Client: What surface of the target does this antibody Fv cover?

Consultant: A largely acidic stretch of loops and strands, with an adjoining helical patch, on a putative HTH-domain transcriptional regulator from Halapricum desulfuricans. Every structure and effect on binding here comes from computation, not experiment.

Client: The target sequence is: MAESTVSQRGWELVAEHDGMALVLGAIVELDPAESYTRAELADAAGMSLKDLYLSETITALTDIGLLDRDESDGEVTYAIDDDSPVYERAVGFEQALTE

The starting binder is: VH: EVQLVESGGGLVQPGGSLRLSCAASGFYITNYVLNWVRQAPGKGLEWVGEIKYKNYGYTTHYAESVKGRFTISRDDSKNSLYLQMNSLKTEDTAVYYCARSPAPKKSKRSSNGYFAPWGQGTTVTVSS VL: DIVMTQTPLSLSVTPGQPASISCKSSQSLLDSYGRNLLNWVLQKPGQSPQRLIYEASNRDSGVPDRFSGSGSGTDFTLKISRVEAEDVGVYYCMQYYSGVTFGQGTKLEIK

This is the structural model for those sequences.
Amino acid sequence: MAESTVSQRGWELVAEHDGMALVLGAIVELDPAESYTRAELADAAGMSLKDLYLSETITALTDIGLLDRDESDGEVTYAIDDDSPVYERAVGFEQALTE
Amino acid sequence: EVQLVESGGGLVQPGGSLRLSCAASGFYITNYVLNWVRQAPGKGLEWVGEIKYKNYGYTTHYAESVKGRFTISRDDSKNSLYLQMNSLKTEDTAVYYCARSPAPKKSKRSSNGYFAPWGQGTTVTVSS
Amino acid sequence: DIVMTQTPLSLSVTPGQPASISCKSSQSLLDSYGRNLLNWVLQKPGQSPQRLIYEASNRDSGVPDRFSGSGSGTDFTLKISRVEAEDVGVYYCMQYYSGVTFGQGTKLEIK
Repeated sequence: MAESTVSQRGWELVAEHDGMALVLGAIVELDPAESYTRAELADAAGMSLKDLYLSETITALTDIGLLDRDESDGEVTYAIDDDSPVYERAVGFEQALTE
Repeated sequence: EVQLVESGGGLVQPGGSLRLSCAASGFYITNYVLNWVRQAPGKGLEWVGEIKYKNYGYTTHYAESVKGRFTISRDDSKNSLYLQMNSLKTEDTAVYYCARSPAPKKSKRSSNGYFAPWGQGTTVTVSS
Repeated sequence: DIVMTQTPLSLSVTPGQPASISCKSSQSLLDSYGRNLLNWVLQKPGQSPQRLIYEASNRDSGVPDRFSGSGSGTDFTLKISRVEAEDVGVYYCMQYYSGVTFGQGTKLEIK
């Protein structure tokens, strides 16, 4: 089994991508029934679109299966995979930090 | 593993009140619509009502047969759903189940979260 | 409310033979993304309901492949290719397109 970026340390993924914590925090607050453009994800995370792009955070989240990329309407959108273990754990982590 | 466990059932006289609980484990209820479903003895399944999640303002909807008498609530911090039943009638006698559903996705993605799992239910008997 | 009509309401089958249950909705359950918002649920004697099929045709994990769901829009079918003794119980279709409603149930018995 290769020691992929996913298998080495999950927190390394957060550390390696500027803004990952902001994007994850936004994803747990966003409606998982909706689909989002990159600009909408940047706005929700409090990041510029340029910074989101340069961090490669969307690509990383898509690679681990938390986001699903869709091009069917002539514009790229991302759906949240709320069935994923990562999503479930992120929601739980956020709840544990709130009273 | 993903579970829903109903509790709080019992024997109550007509006109009485009872509060049911549904505890979720193995998942967080935060972004699920939550439902109550009941089954009277020897009868089929009947939807009772729902409560939506935060993004939809926690709004509730009820079957006509229970409207005004039943109140659904949730406590996301306790991962729990509740059913307050007032002015109970003999026809409210049933096994009560809770169930989850995501909101329908506005994408092509399938979801396997609709009405699974089912718990064992909790029995409410309304009798003199 | 969307009315769900199941036929037959009762079915007696010799072990090893096929069974077929029909579910018809009063309006289309097909959403704009191509999903049919219908589940099939089995309640075995003395047990809680359990989901068999979601979105009309997707088998749940652990459901034997002798169960298959098909149909679209208003007409849906659950098929069991070879009925076994463990398949006895009441089968419900249910829709979650608009509100939630259940069919009346189909009781499957072994001859």

Consultant: Numbering is sequential along each chain. The starting contacts come from the VH loops rather than VL, so binder residues carry a VH label; unlabelled residues are the target's.

Client: Take VH Y32D+Y53W. VH Tyr32 has no steady contact, while VH Tyr53 hydrogen-bonds to Asp31 and rests against it. Is the prediction stronger, weaker or unchanged?

Consultant: Much weaker predicted binding, with no reliable pose. An added acid near an acidic surface and the lost tyrosine hydroxyl are both plausible causes.

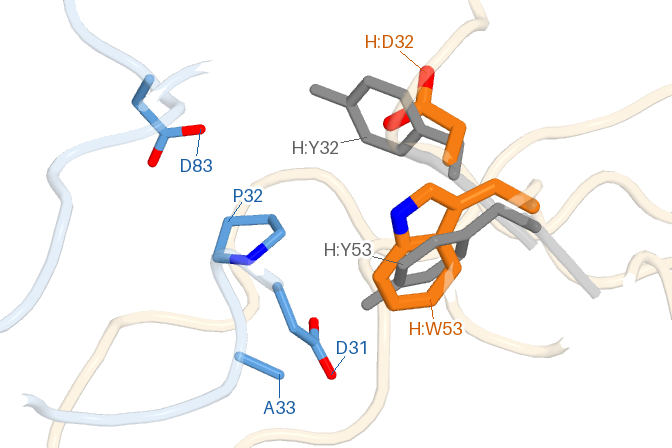
VH Y32D+Y53W is overlaid on the incumbent's pose near Asp31 and Asp83, with old side chains gray, new ones orange and target residues blue. Throughout, dashed lines are the polar contacts of just the one model drawn; some don't hold up in repeat predictions, and the text doesn't count them.

Client: Does VH F27N+K105H+K106M gain binding? VH Phe27 grazes Glu88. VH Lys105 pairs with Asp82 and hydrogen-bonds to the Pro32 and Ile80 backbones. VH Lys106 pairs with Glu34, its backbone bonding to Ala33 and Ser35.

Consultant: No, it is predicted to lose heavily and cannot be placed confidently. Removing two positive charges from CDR-H3 may be responsible.

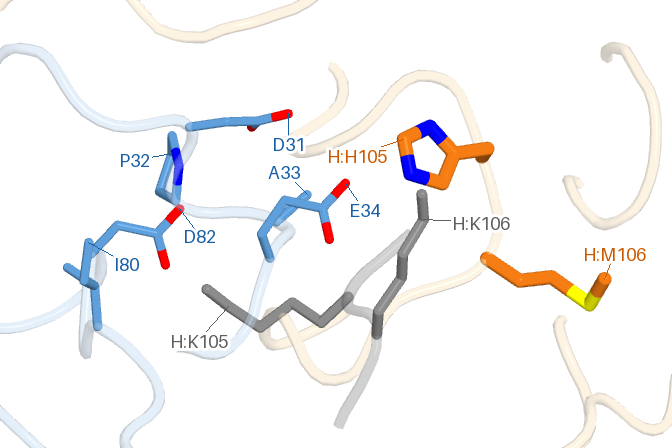
VH K105H+K106M is overlaid on the incumbent's pose near Glu34, Ile80 and Asp82.

Client: Does VH K105M+K106Y, replacing just those partners of Asp82 and Glu34, weaken or strengthen the grip?

Consultant: It greatly weakens the modelled grip, again leaving the pose uncertain. At least one lysine seems useful, but this mutant cannot say which.

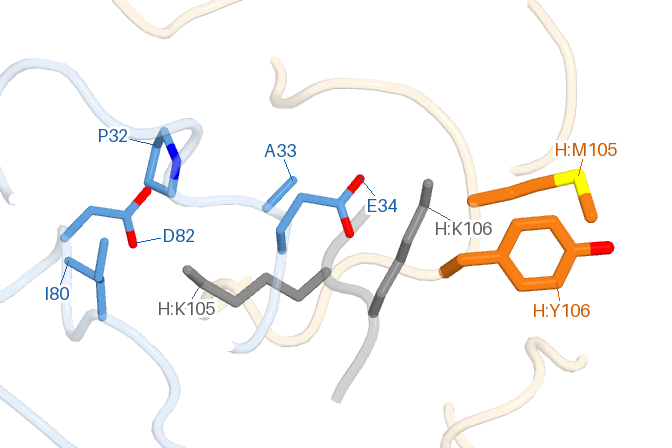
VH K105M+K106Y is superimposed on the incumbent's pose beside Pro32, Glu34 and Asp82.

Client: With VH P104W+K105N, does the binder hold on differently? VH Pro104 only brushes Ala33, next to the lysine that reaches Asp82.

Consultant: Yes, its predicted hold is far poorer. No dependable pose emerges; exchanging a rigid proline for bulky tryptophan might distort the loop, so the lysine edit cannot be singled out.

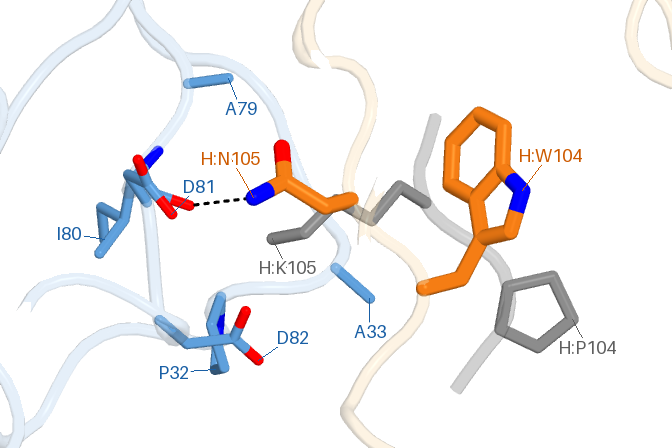
VH P104W+K105N is shown with Pro32, Ala33 and Asp82.

Client: How would you classify VH F27Y+Y56N? VH Phe27 skims Glu88, and VH Tyr56 lies against Asp31, hydrogen-bonding to it.

Consultant: As a weaker binder in the prediction, without a trustworthy pose. Asparagine may be too short to engage Asp31.

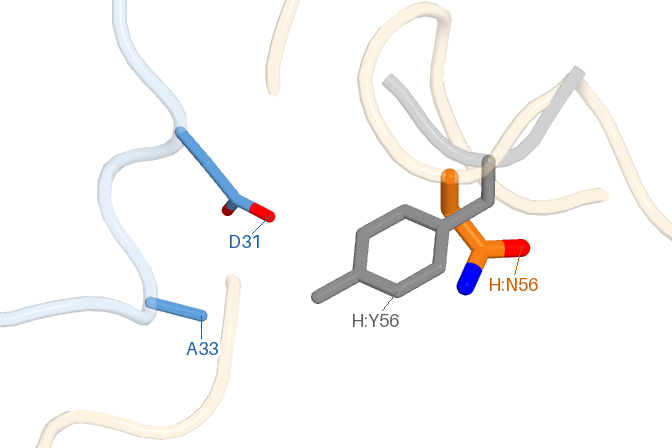
VH Y56N is shown near Asp31 and Ala33.

Client: Is VH Y53E+Y56F a gain-of-binding mutant? Both CDR-H2 tyrosines hydrogen-bond to Asp31.

Consultant: No, the computed loss is large. Its placement is uncertain, but both hydroxyls disappear, and glutamate would probably repel Asp31.

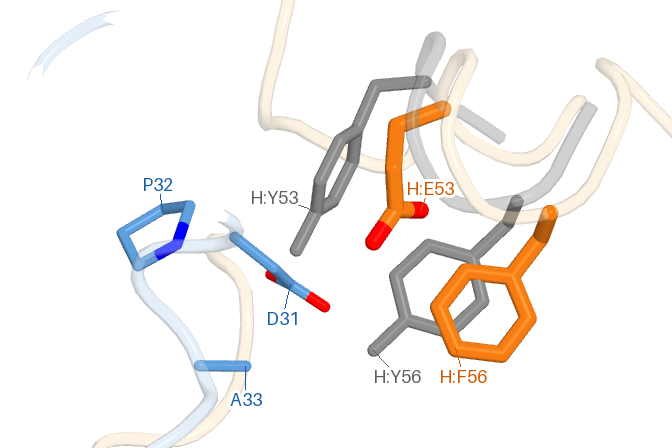
VH Y53E+Y56F is overlaid on the incumbent's pose beside Asp31, Pro32 and Ala33.

Client: What does VH G26R+Y28R+K106S do to the grip? VH Gly26 has no steady partner, VH Tyr28 covers Val91 and Gly92, and VH Lys106 pairs with Glu34.

Consultant: It sharply weakens the predicted grip and yields no convincing pose. Positive charge apparently needs proper placement: this mutant puts arginine by an uncharged patch while removing an existing salt bridge.

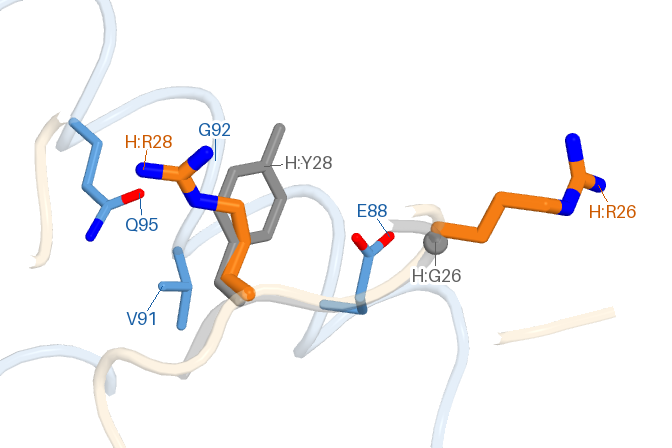
VH G26R+Y28R is superimposed on the incumbent's pose near Glu88, Val91 and Gly92.

Client: Does VH N31F+Y32R+Y56R change the hold? VH Asn31 touches Pro32 and hydrogen-bonds to Tyr87, VH Tyr32 lacks a steady partner, and VH Tyr56 bonds to Asp31.

Consultant: Yes, it is predicted to hold better and becomes the incumbent. VH Phe31 nestles among Val28, Glu29, Pro32, Tyr87 and Val91. VH Arg32 forms salt bridges with Asp82 and Glu88, and VH Arg56 with Asp31 and Glu34. VH Tyr53 gains contact with Pro32, though VH Lys54 loses its bridge to Glu29. A ring on a mostly hydrophobic patch and arginines between acids all look helpful, but their contributions are inseparable.

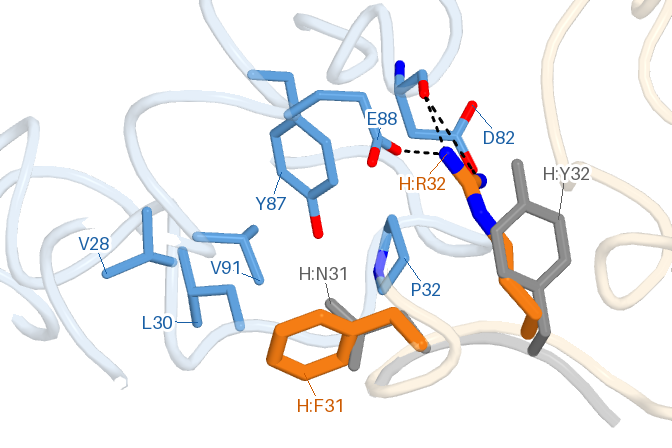
VH N31F+Y32R is shown among Val28, Pro32, Asp82, Tyr87, Glu88 and Val91.

Client: Stronger, weaker or unchanged for VH F27K+R109H+G113Y? VH Arg109 bridges Asp68 and Asp81, while VH Phe27 and VH Gly113 graze Glu88 and Asp83, respectively.

Consultant: Far weaker, as modelled. The new lysine meets Glu88 and the tyrosine meets Asp83, but the pose shifts. VH His109 touches Asp68 and bonds to the Arg69 backbone without either salt bridge, a loss that may outweigh those additions.

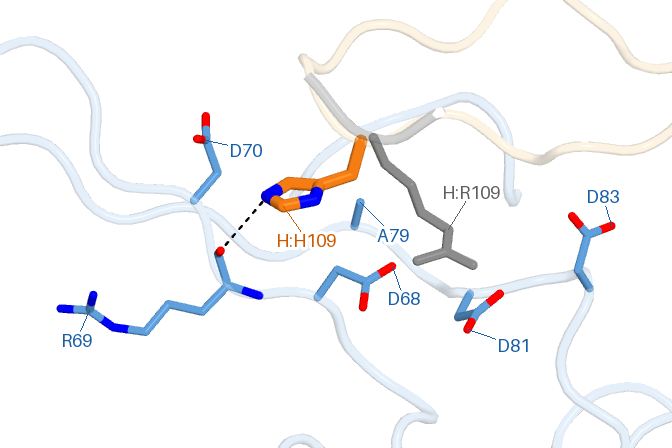
VH R109H is shown with Asp68, Arg69 and Asp81.

Client: Should VH P102K+S107R count as a gain? VH Pro102 lightly touches Asp82, as VH Ser107 does Ser35 and Ala79.

Consultant: Yes, predicted binding improves, and both edits join the incumbent. VH Lys102 bridges Asp82 and Asp83. VH Arg107 pairs with Asp68, hydrogen-bonds to Ser35 and Thr77, and lies against Asp70 and Ala79. VH Ser111 also gains a bond to Asp83. Long, positive side chains seem to reach acids the short ones left unpaired.

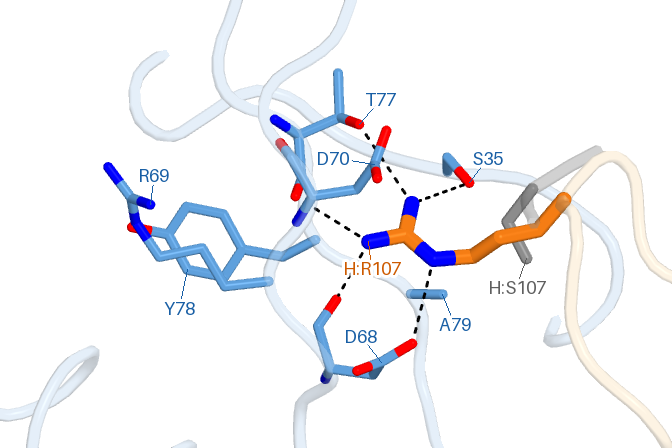
VH S107R is shown with Ser35, Asp68, Asp70, Thr77 and Ala79.

Client: Does VH T30Y+S111Y tighten or loosen the grip? VH Thr30 hydrogen-bonds to Gln95, and VH Ser111 to Asp83.

Consultant: It loosens the computed grip. VH Tyr30 leans on Val91 and Gln95, and VH Tyr111 bonds to Asp82, but both original hydrogen bonds vanish and VH Tyr53 leaves Pro32. The rings may be too bulky to preserve the fit.

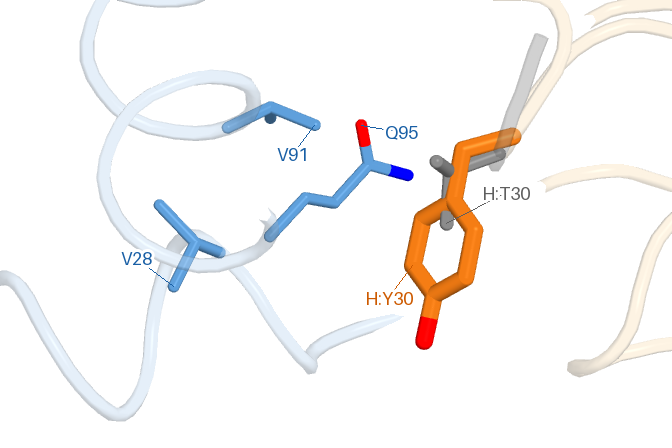
VH T30Y is shown near Val28, Val91 and Gln95.

Client: Would VH F31I+R109Y hold differently? In the incumbent, VH Phe31 contacts Val28, Glu29, Pro32 and Val91, and VH Arg109 pairs with Asp68.

Consultant: Yes, it is expected to lose hold. VH Ile31 touches Pro32, Tyr87 and Val91 but misses Val28 and Glu29, while VH Tyr109 meets Asp68 without a salt bridge. VH Thr30 also loses its bond to Gln95. Reduced coverage and lost charge could each matter.

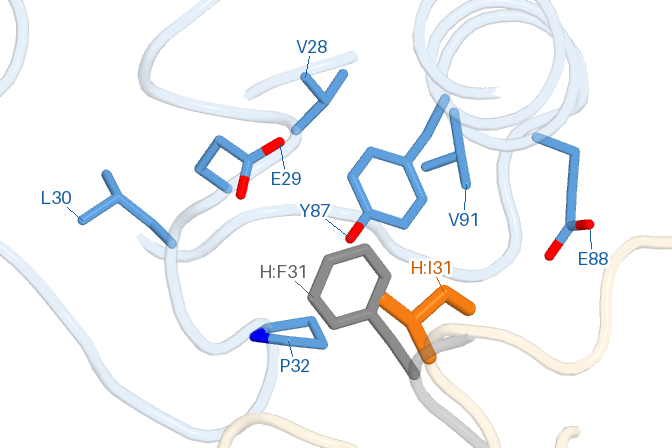
VH F31I is shown among Val28, Glu29, Pro32, Tyr87 and Val91.

Client: Which bin suits VH Y53I+N55Q+K102H: stronger, weaker or unchanged? VH Tyr53 engages Asp31 and Pro32, VH Asn55 bonds to the Glu29 backbone, and VH Lys102 bridges Asp82 and Asp83.

Consultant: Much weaker by prediction, with no reliable placement. Isoleucine's side chain cannot hydrogen-bond and histidine is mostly neutral, so two loops probably lose anchors together.

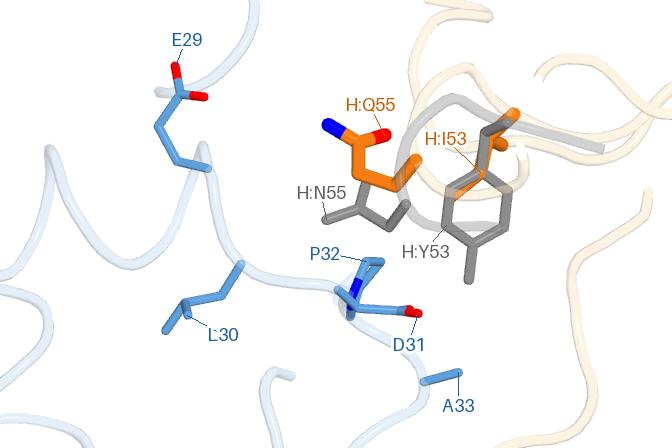
VH Y53I+N55Q is shown beside Glu29, Asp31 and Pro32.

Client: Does VH F27K+R107G gain binding? VH Phe27 still grazes Glu88, while VH Arg107 reaches Ser35, Asp68 and Thr77.

Consultant: No, modelled binding falls. VH Lys27 rests against Glu88, but VH Gly107 makes no lasting contact. Losing the arginine's network is the likely cost, perhaps along with a floppier loop.

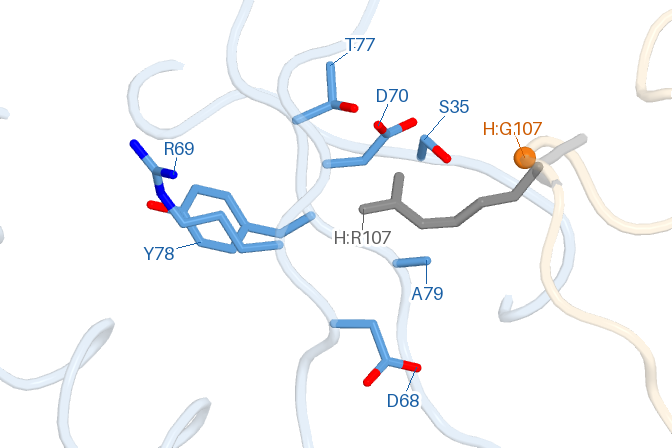
VH R107G is shown with Ser35, Asp68 and Thr77.

Client: Does VH F31V+R109Y strengthen or weaken the grip? It replaces the ring spanning Val28 to Val91 and an arginine paired with Asp68.

Consultant: It weakens the predicted grip. VH Val31 reaches only Pro32 and Tyr87, and VH Tyr109 has no steady partner. This suggests that size matters at VH position 31, although both smaller replacements come with VH R109Y, which could itself explain the losses.

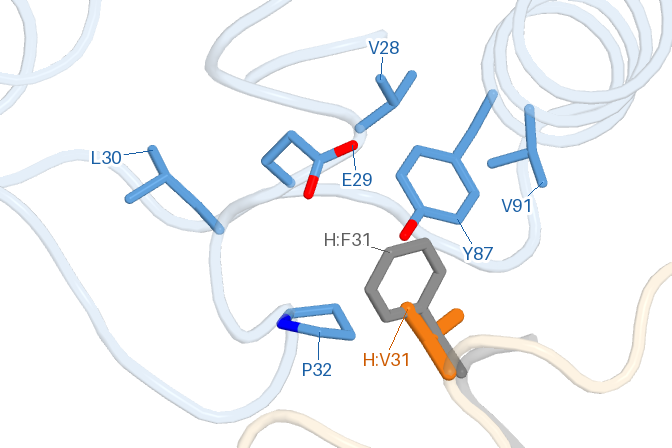
VH F31V is shown near Val28, Pro32, Tyr87 and Val91.

Client: Is the hold different with VH R32D+S111E? VH Arg32 bridges Asp82 and Glu88, and VH Ser111 bonds to Asp83.

Consultant: Yes, the computed hold slackens. VH Asp32 has no stable contact, VH Glu111 sits close to Asp82 and Asp83, and VH Lys102 loses its bridge to Asp83. Repulsion between like charges is a natural explanation.

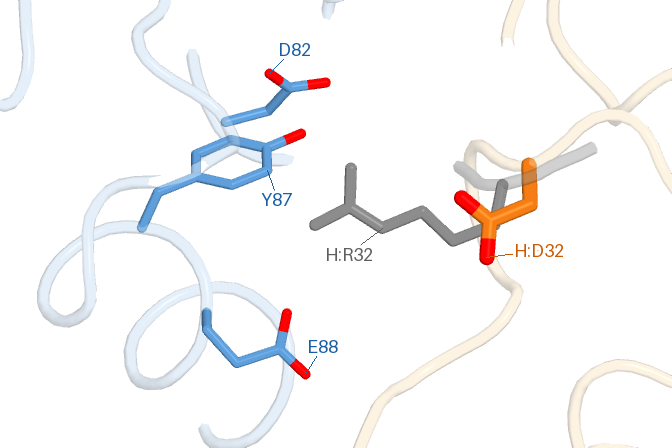
VH R32D is shown with Asp82, Tyr87 and Glu88.

Client: Where does VH T30I+K105T fall? VH Thr30 bonds to Gln95, and VH Lys105 engages Asp82 and the Pro32 and Ile80 backbones.

Consultant: It is a stronger predicted binder and becomes the incumbent. VH Ile30 merely brushes Val91 and Gln95, and VH Thr105 skims Pro32 and Ala33, so their own contacts don't explain it. However, VH Arg107 gains salt bridges to Asp81 and Asp83. The loop may settle differently, with VH Arg32 and VH Lys102 already satisfying Asp82.

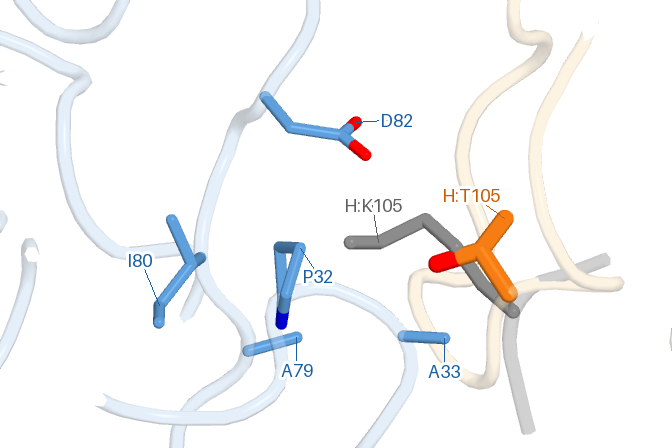
VH K105T is shown with Pro32, Ala33, Ile80 and Asp82.

Client: Which design is best overall?

Consultant: That incumbent, VH T30I+N31F+Y32R+Y56R+P102K+K105T+S107R, with VL unchanged. It is predicted to bind far better than the start, with a confidently modelled interface.

Its sequence is: VH: EVQLVESGGGLVQPGGSLRLSCAASGFYIIFRVLNWVRQAPGKGLEWVGEIKYKNRGYTTHYAESVKGRFTISRDDSKNSLYLQMNSLKTEDTAVYYCARSKAPTKRKRSSNGYFAPWGQGTTVTVSS VL: DIVMTQTPLSLSVTPGQPASISCKSSQSLLDSYGRNLLNWVLQKPGQSPQRLIYEASNRDSGVPDRFSGSGSGTDFTLKISRVEAEDVGVYYCMQYYSGVTFGQGTKLEIK

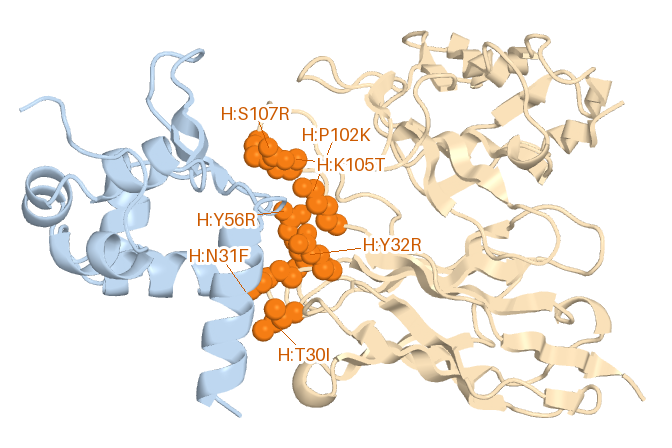
The final complex shows the target in pale blue and the binder in pale orange, with side chains that differ from the start as orange spheres.

Client: What does this target want from a binder?

Consultant: The predictions favor long, positive side chains facing its acids. VH Arg32 and VH Lys102 serve the Asp82, Asp83 and Glu88 cluster; VH Arg56 and VH Lys106 cover Asp31 and Glu34; and VH Arg107, VH Lys108 and VH Arg109 line the region of Asp68, Asp70 and Asp81.

They also favor aromatic rings against the helical patch, as with VH Tyr28 and VH Phe31, and hydrogen-bond donors at VH Tyr53, VH Asn55 and VH Ser111. Once Asp82 has other partners, VH position 105 need not be charged.

They disfavor acids at VH positions 32, 53 and 111, shrinking VH Phe31, and stripping charge from VH positions 106, 107 or 109. Because every mutant combines edits, these preferences remain inferences, but together they argue against adding bulk or charge where the target offers no matching partner.